# Fitting a nanobody to ribosomal protein S12

This site on Paenibacillus ribosomal protein S12 poses a problem of mixed chemistry. Its helices expose hydrophobic side chains among charged and polar ones, so a binder must cover the oily surface without stripping water from polar groups that it cannot partner.

Target sequence: MLEQYPVEIWNGGKIHRINNSVIHLMRGQVYNIDGQSFFTFGGAASHDKEYRKEGKSWWRREMPSPEEYIEGLSNLEKADWKVDYIITHTCSTKALDFIKAQLNIHMDADEMHSYFKEMEQKLDYKQWYFGHFHHNFELPNKMRLLYTDMIRIY

Starting nanobody (VHH): EVQLVESGGRLVRTGGSLRLSCAASGFTSPINVMGWFRQAPGKEREVVAAISRSRRFIWHADFVKGRFTISRDNAKNTVYLQMNSLKPEDTAVYYCAAVVNEPIGGREVQYLYWGQGTQVTVSS

This is the structural model for those sequences.
Amino acid sequence: MLEQYPVEIWNGGKIHRINNSVIHLMRGQVYNIDGQSFFTFGGAASHDKEYRKEGKSWWRREMPSPEEYIEGLSNLEKADWKVDYIITHTCSTKALDFIKAQLNIHMDADEMHSYFKEMEQKLDYKQWYFGHFHHNFELPNKMRLLYTDMIRIY
Amino acid sequence: EVQLVESGGRLVRTGGSLRLSCAASGFTSPINVMGWFRQAPGKEREVVAAISRSRRFIWHADFVKGRFTISRDNAKNTVYLQMNSLKPEDTAVYYCAAVVNEPIGGREVQYLYWGQGTQVTVSS
Repeated sequence: MLEQYPVEIWNGGKIHRINNSVIHLMRGQVYNIDGQSFFTFGGAASHDKEYRKEGKSWWRREMPSPEEYIEGLSNLEKADWKVDYIITHTCSTKALDFIKAQLNIHMDADEMHSYFKEMEQKLDYKQWYFGHFHHNFELPNKMRLLYTDMIRIY
Repeated sequence: EVQLVESGGRLVRTGGSLRLSCAASGFTSPINVMGWFRQAPGKEREVVAAISRSRRFIWHADFVKGRFTISRDNAKNTVYLQMNSLKPEDTAVYYCAAVVNEPIGGREVQYLYWGQGTQVTVSS
């Protein structure tokens, strides 16, 4: 669906422009917004791939392509591994472990969580925001899980 | 002309070791990230490891962690993949990749370049 919209450069990174008021921030991009740098990386794996029956519609996987992973690293290298804010849909392996303990849930880590684990260790950032887990709380290492809260970043 | 030339792929026995090299030539801009990818027959291409120019970021996919090590020689514009404890599942064509930003018309445009691949076959 999003691939049908044109890709353009907006504030230093790639977007899909949906209309004059709505844009989609693409994976692995660094944007400069009001003098603050933002690294964005959306999407998460689907959990329903094994509930296929009678040859009908299957699970959907939204894992990044090899190209998206590499582009993200290149953009961070260009930014000297320092951004002001990180915005992702899901989280690092360490944050996942914290969430699993807090919410008493089971969820397997995947390649994207591992990718973010390495970033958590190497990236200099002020705050990391993410969603997916339908809760609002703060986590260690300057991370914040959002669901229904509205917050001011800067 | 820019080129990425992989070498070192061959047949090895399970438990064996192999070192892949990828020499980059013809690039006029710094190569921000170099990486190794692989594709087995009937499967999608997947990332194996990546390394930034500064070496600030070194990443190995979970399925090779502890067994494979990526490294980089910036003076030679060469990336390496040391592959230890090889398994039949590691059989694939291994591709080198490089990401550069090039100035075009006052903009920076990001390009991803691929090598032609080198075959690694791990026998029982």

All structures and binding effects here are computed, not measured. Residues are numbered sequentially along each chain, not by an antibody scheme. Each step makes replacements in the binder and is compared with the current lead, the best design so far. Only beneficial steps are carried forward.

## Around target Ser74

Step 1. What follows from p.Asn32His in CDR1 with p.Ser54Thr in CDR2?

Result: The pair is predicted to be deleterious. Binder Asn32 and Ser54 originally hydrogen-bond to target Ser74 and Glu77, respectively. The variant cannot be placed reliably on the target, so the cause stays open.

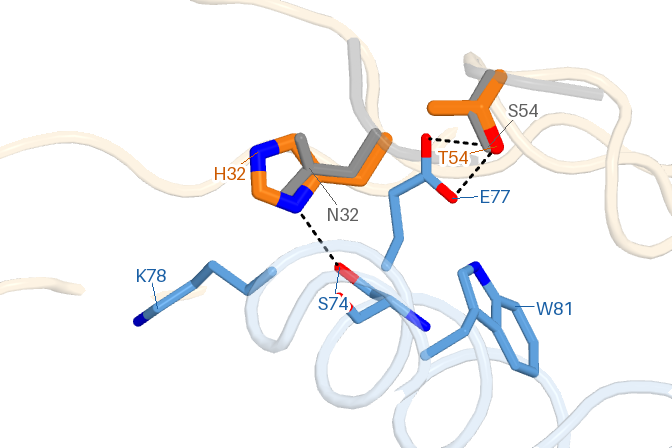
Replacements p.Asn32His and p.Ser54Thr, old side chains gray and new ones orange, with target Ser74 and Glu77 in blue. Here and below, any dashes link polar atoms that lie close in one sampled model; the text goes by what most predictions agree on, which may be fewer bonds.

Step 2. How does p.Asn32Arg fare alongside p.Val99Leu in CDR3?

Result: The predicted effect is deleterious. Binder Arg32 trades target Ser74 and Glu77 for Lys78, while Leu99 keeps valine's contacts with target Ile70 and Ser74. Losing a hydrogen bond and bringing positive charges together may both cost something.

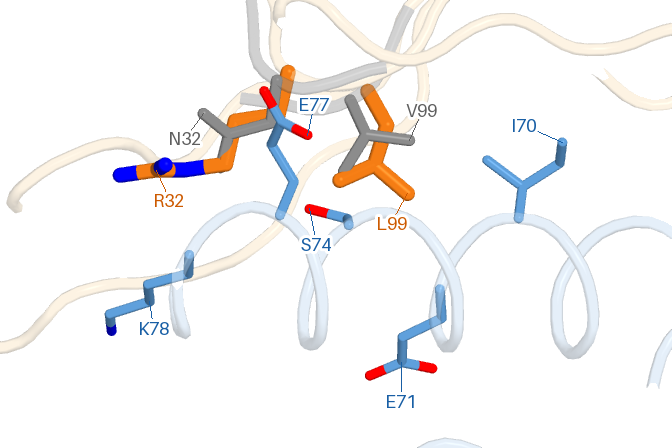
Replacements p.Asn32Arg and p.Val99Leu with target Ile70, Ser74 and Lys78.

## CDR2 and the hydrophobic surface

Step 3. What do p.Arg56Ile and p.Phe57Met do in CDR2?

Result: They are predicted to be beneficial and enter the current lead. Binder Ile56 gives up a salt bridge to target Asp80, still rests on Trp81 and gains a backbone hydrogen bond to Lys122. Binder Met57 keeps phenylalanine's partners, including target Leu73 and Trp81. Aliphatic side chains may fit this patch more comfortably.

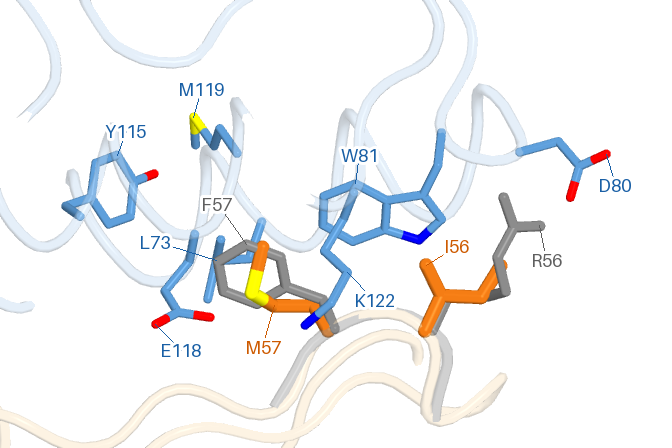
Replacements p.Arg56Ile and p.Phe57Met with target Leu73, Asp80, Trp81 and Lys122.

Step 4. What about p.Ser52Leu and p.Trp59Leu in the same loop?

Result: A strongly deleterious effect is predicted. The pair removes a hydroxyl bonded to target Glu77 and a broad ring lying against Tyr69 and Tyr115. Either loss could matter, but no dependable structure emerges.

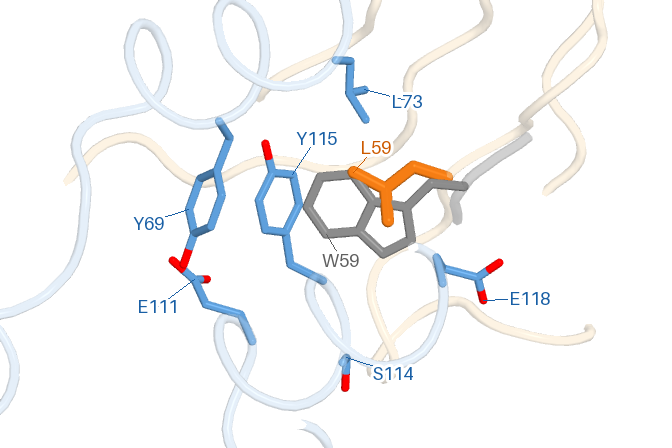
Replacement p.Trp59Leu with target Tyr69, Tyr115 and Glu118.

Step 5. How do p.Ala50Leu in CDR2 and p.Asn101Phe in CDR3 perform?

Result: Predicted to be beneficial together, both are kept. Alanine only grazes target Leu73, whereas binder Leu50 reaches Tyr69, Ile70 and Leu73. Binder Phe101 turns a marginal contact into packing against target Ser74, Asn75 and Lys78. The added coverage probably outweighs the loss of binder Asn32's hydrogen bond.

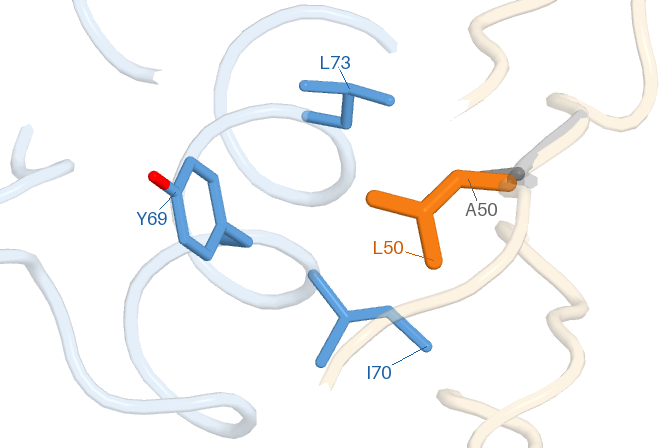
Replacement p.Ala50Leu with target Tyr69, Ile70 and Leu73.

Step 6. What happens with p.Leu50His and, in CDR3, p.Glu108Asp?

Result: This step is predicted to be strongly deleterious. Binder His50 keeps leucine's neighbors and Asp108 keeps the salt bridge to target Lys78, but binder Trp59 leaves target Tyr69 and Tyr115. A polar ring may be poorly suited to this oily patch.

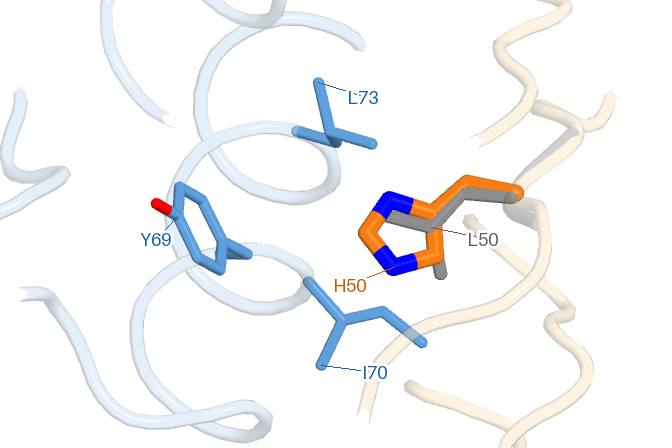
Replacement p.Leu50His with target Tyr69, Ile70 and Leu73.

## CDR1 and CDR3 along the helix

Step 7. What is the effect of p.Val33Met in CDR1 with p.Pro103Glu in CDR3?

Result: The prediction is neutral. Binder Met33 covers target Ile70, Leu73 and Ser74 as valine does, and position 103 makes no lasting contact in either form.

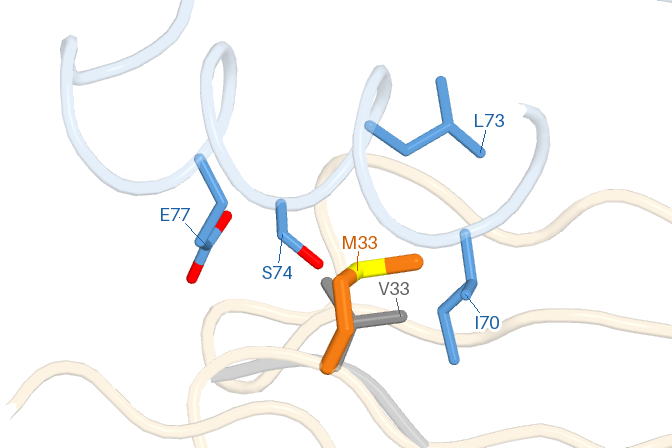
Replacement p.Val33Met with target Ile70, Leu73 and Ser74.

Step 8. How does CDR3 respond to p.Ala97Trp and p.Phe101Ser?

Result: The combination is predicted to be deleterious. Binder Trp97 gains packing against target Ile70, but Ser101 surrenders nearly all of phenylalanine's contact. The nanobody shifts, taking its Val33 and Phe37 off Ile70. Added bulk or the missing ring could be responsible.

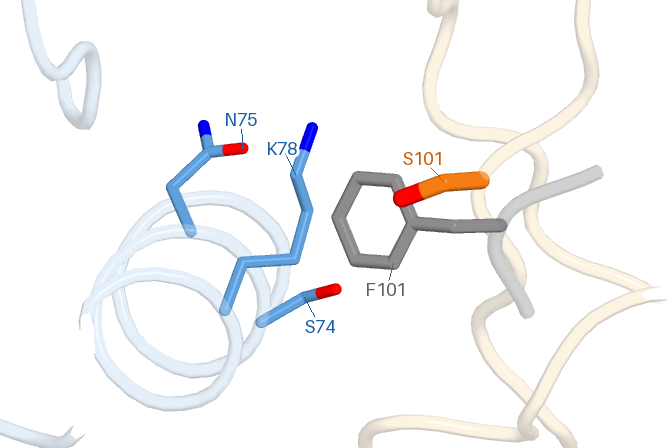
Replacement p.Phe101Ser with target Ser74, Asn75 and Lys78.

Step 9. What comes of p.Asn32Thr with p.Tyr111Lys in CDR3?

Result: The predicted effect is beneficial, and both join the current lead. Binder Thr32 restores the hydrogen bond to target Ser74 while still touching Glu77, and binder Gln110 gains one to the backbone of target Glu71. Position 111 has no stable contact before or after, so threonine seems the likelier contributor, though it is not tested alone.

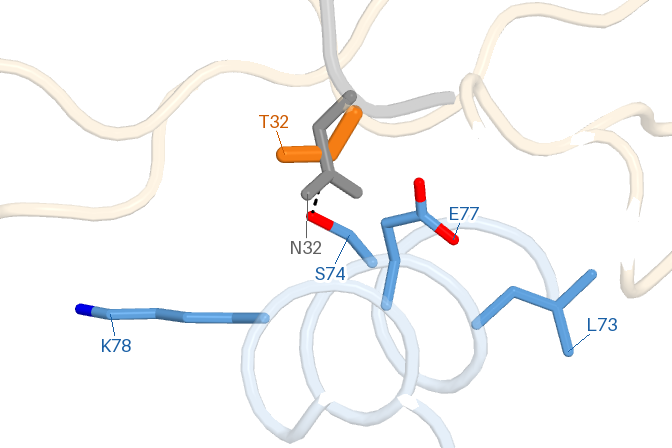
Replacement p.Asn32Thr with target Ser74 and Glu77.

## From target Trp81 to Ile70

Step 10. Where do p.Ser52Tyr and p.Ile56Leu take the design?

Result: They are predicted to be strongly deleterious. Binder Tyr52 exchanges the hydrogen bond to target Glu77 for packing against Leu73 and Trp81, while binder Leu56 loses Trp81 and Lys122. Tyrosine may displace its neighbors, since binder Met57 also leaves Leu73.

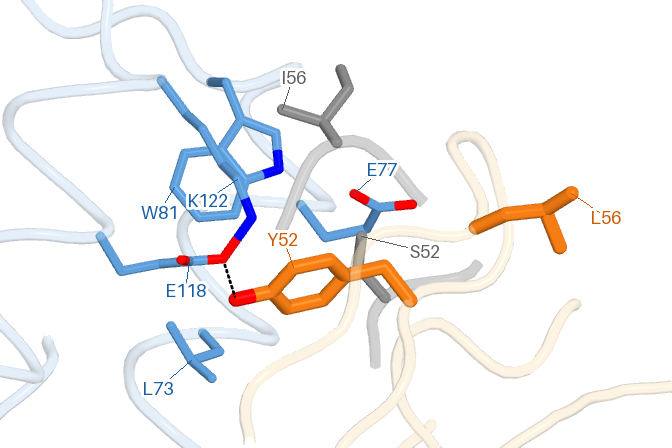
Replacements p.Ser52Tyr and p.Ile56Leu with target Leu73, Glu77 and Trp81.

Step 11. What if p.Ile56Val accompanies p.Gln110Asn in CDR3?

Result: A neutral effect is predicted. Binder Val56 retains target Trp81 and Lys122. Binder Asn110 still bonds to target Asn75 and swaps the Glu71 backbone for Ser74. The shorter side chains apparently do equivalent work.

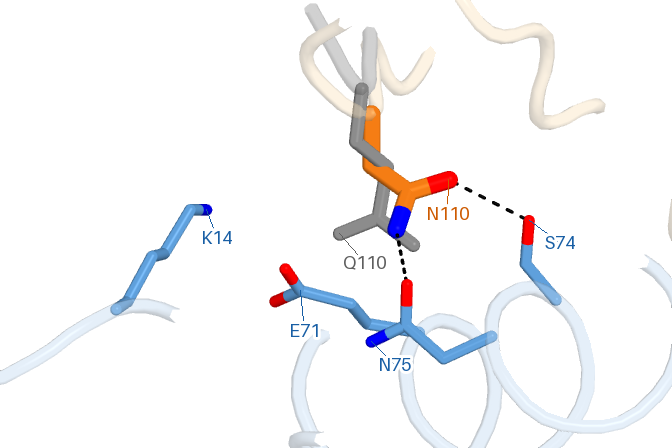
Replacement p.Gln110Asn with target Glu71, Ser74 and Asn75.

Step 12. How does p.Gly35Phe in CDR1 combine with p.Val99Leu?

Result: The prediction is strongly deleterious. Binder Phe35 meets target Ile70, which glycine hardly reaches, but Leu99 loses target Ser74. The nanobody moves, and its Thr32 and Val33 lose packing, which suggests crowding.

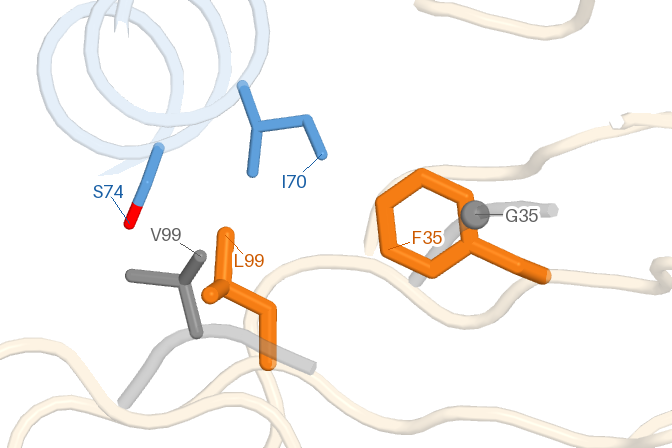
Replacements p.Gly35Phe and p.Val99Leu with target Ile70 and Ser74.

Step 13. What follows from p.Met57Asn with p.Leu112His in CDR3?

Result: This pair is predicted to be deleterious. Binder Asn57 leaves target Leu73 and Glu118 and bonds to Glu77, which loses its bond to binder Ser52. Binder His112 abandons target Glu67 and Ile70 for Glu71. Reduced hydrophobic coverage is a plausible cost.

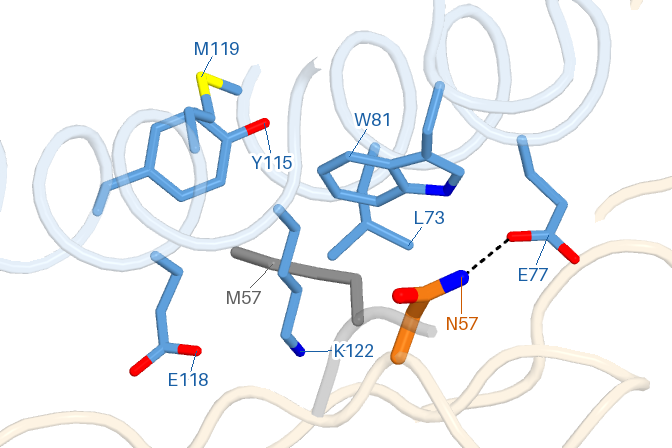
Replacement p.Met57Asn with target Leu73, Glu77 and Trp81.

Step 14. How do p.Ser52Arg and p.Ser54Asp fare?

Result: Their predicted effect is deleterious. Binder Arg52 forms a salt bridge with target Glu77, but Asp54 loses serine's hydrogen bonds there, perhaps through charge repulsion. Binder Ile56 also lifts off target Trp81 and Lys122.

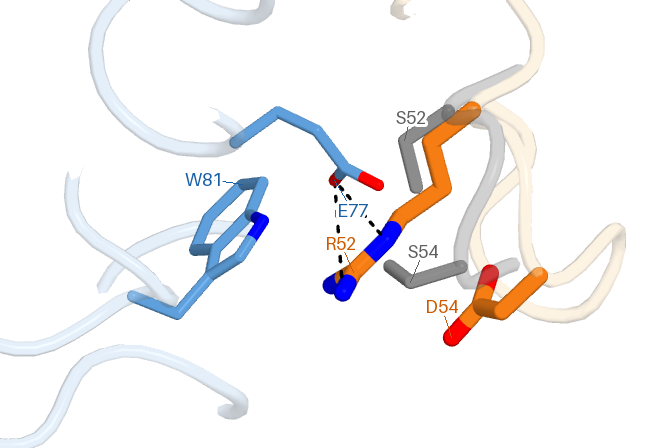
Replacements p.Ser52Arg and p.Ser54Asp with target Glu77 and Trp81.

Step 15. What does p.Gly35Phe do alongside p.Phe101Tyr?

Result: Together they are predicted to be strongly deleterious. Binder Phe35 reaches target Ile70, Tyr101 loses target Asn75, and the nanobody shifts, pulling its Val33 and Phe37 from Ile70. The resemblance to step 12 points toward bulk at position 35.

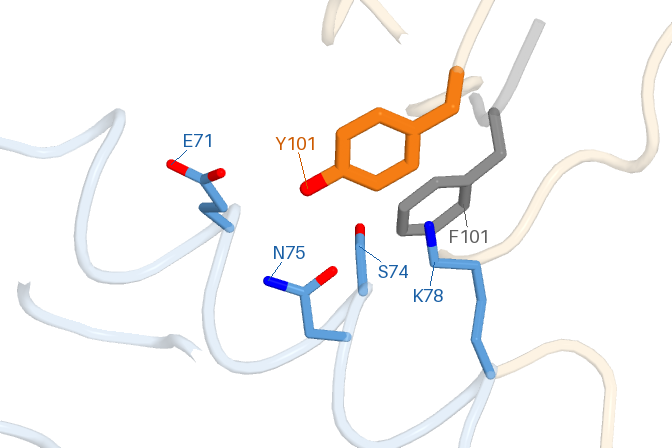
Replacement p.Phe101Tyr with target Ser74, Asn75 and Lys78.

## Across the target helices

Step 16. What happens with p.Ser52Ile and p.Met57Trp?

Result: A strongly deleterious outcome is predicted. Binder Trp57 adds target Met119 and Lys122, and Ile52 touches target Trp81, but binder positions 52 and 54 lose their hydrogen bonds to Glu77. Extra packing apparently cannot compensate.

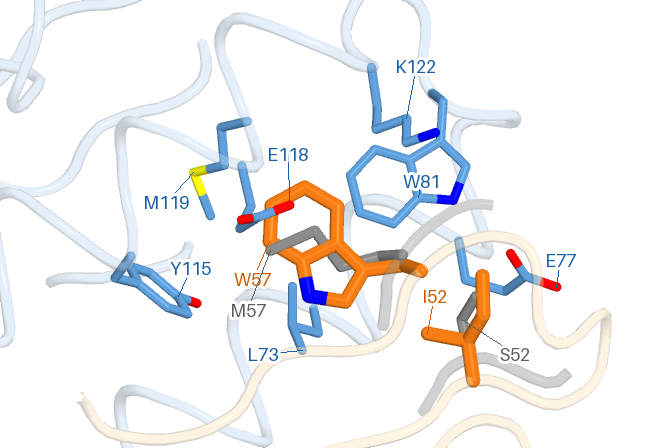
Replacements p.Ser52Ile and p.Met57Trp with target Glu77, Trp81 and Met119.

Step 17. What comes of p.Ser54Ala with p.Trp59Leu?

Result: The step is predicted to be deleterious. Binder Ala54, lacking a hydroxyl, only brushes target Glu77. Binder Leu59 keeps target Tyr115 but loses Tyr69, Glu118 and the hydrogen bond to Ser114. Both losses probably contribute.

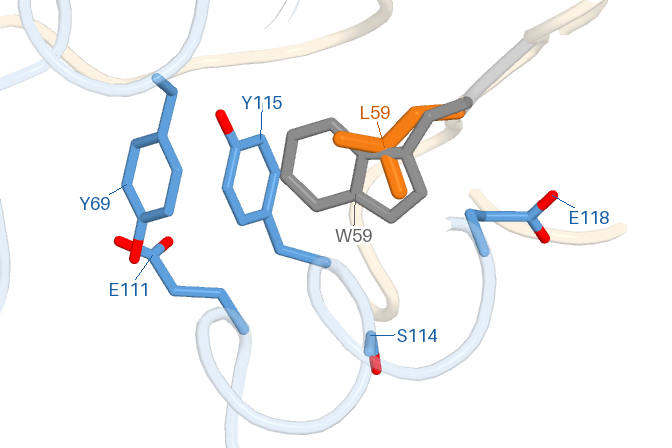
Replacement p.Trp59Leu with target Tyr69, Ser114, Tyr115 and Glu118.

Step 18. How do p.Ala97Met and p.Gln110Tyr perform?

Result: The prediction is deleterious. Binder Met97 settles against target Ile70 as binder Val33 leaves it, and Tyr110 loses glutamine's hydrogen bonds to target Glu71 and Asn75. Crowding or lost polar pairing could explain this.

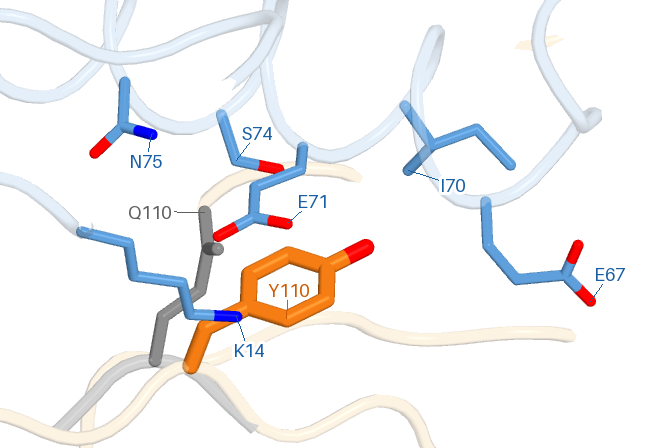
Replacement p.Gln110Tyr with target Glu71, Ser74 and Asn75.

## The whole interface

The best design comes from step 9 and is predicted to bind far better than the start. It carries p.Asn32Thr, p.Ala50Leu, p.Arg56Ile, p.Phe57Met, p.Asn101Phe and p.Tyr111Lys.

Final sequence: EVQLVESGGRLVRTGGSLRLSCAASGFTSPITVMGWFRQAPGKEREVVALISRSRIMIWHADFVKGRFTISRDNAKNTVYLQMNSLKPEDTAVYYCAAVVFEPIGGREVQKLYWGQGTQVTVSS

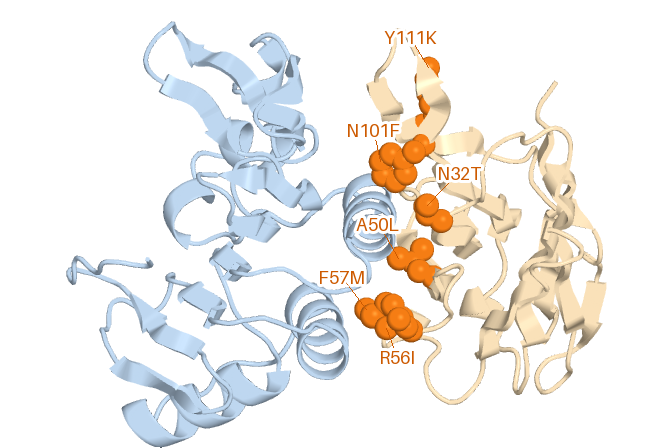
The final complex, target pale blue and binder pale orange, with side chains that differ from the start as orange spheres.

Because replacements come in pairs, preferences at single positions are inferences. The predictions favor hydrophobic cover for target Tyr69, Ile70, Leu73 and Trp81, supplied by binder Leu50, Met57, Leu112, valine or methionine at 33, and isoleucine or valine at 56, with framework Phe37 and Val47 alongside. They also favor broad rings at binder Trp59 and Phe101.

For polar contacts, they favor small hydroxyl residues: binder Thr32 for target Ser74, and binder Ser52 and Ser54 for target Glu77. An amide at binder position 110 suits target Asn75. They disfavor bulk at binder positions 35, 52 and 97, polar side chains at 50, 57 and 112, and packing gained at the expense of the hydrogen bonds to Glu77.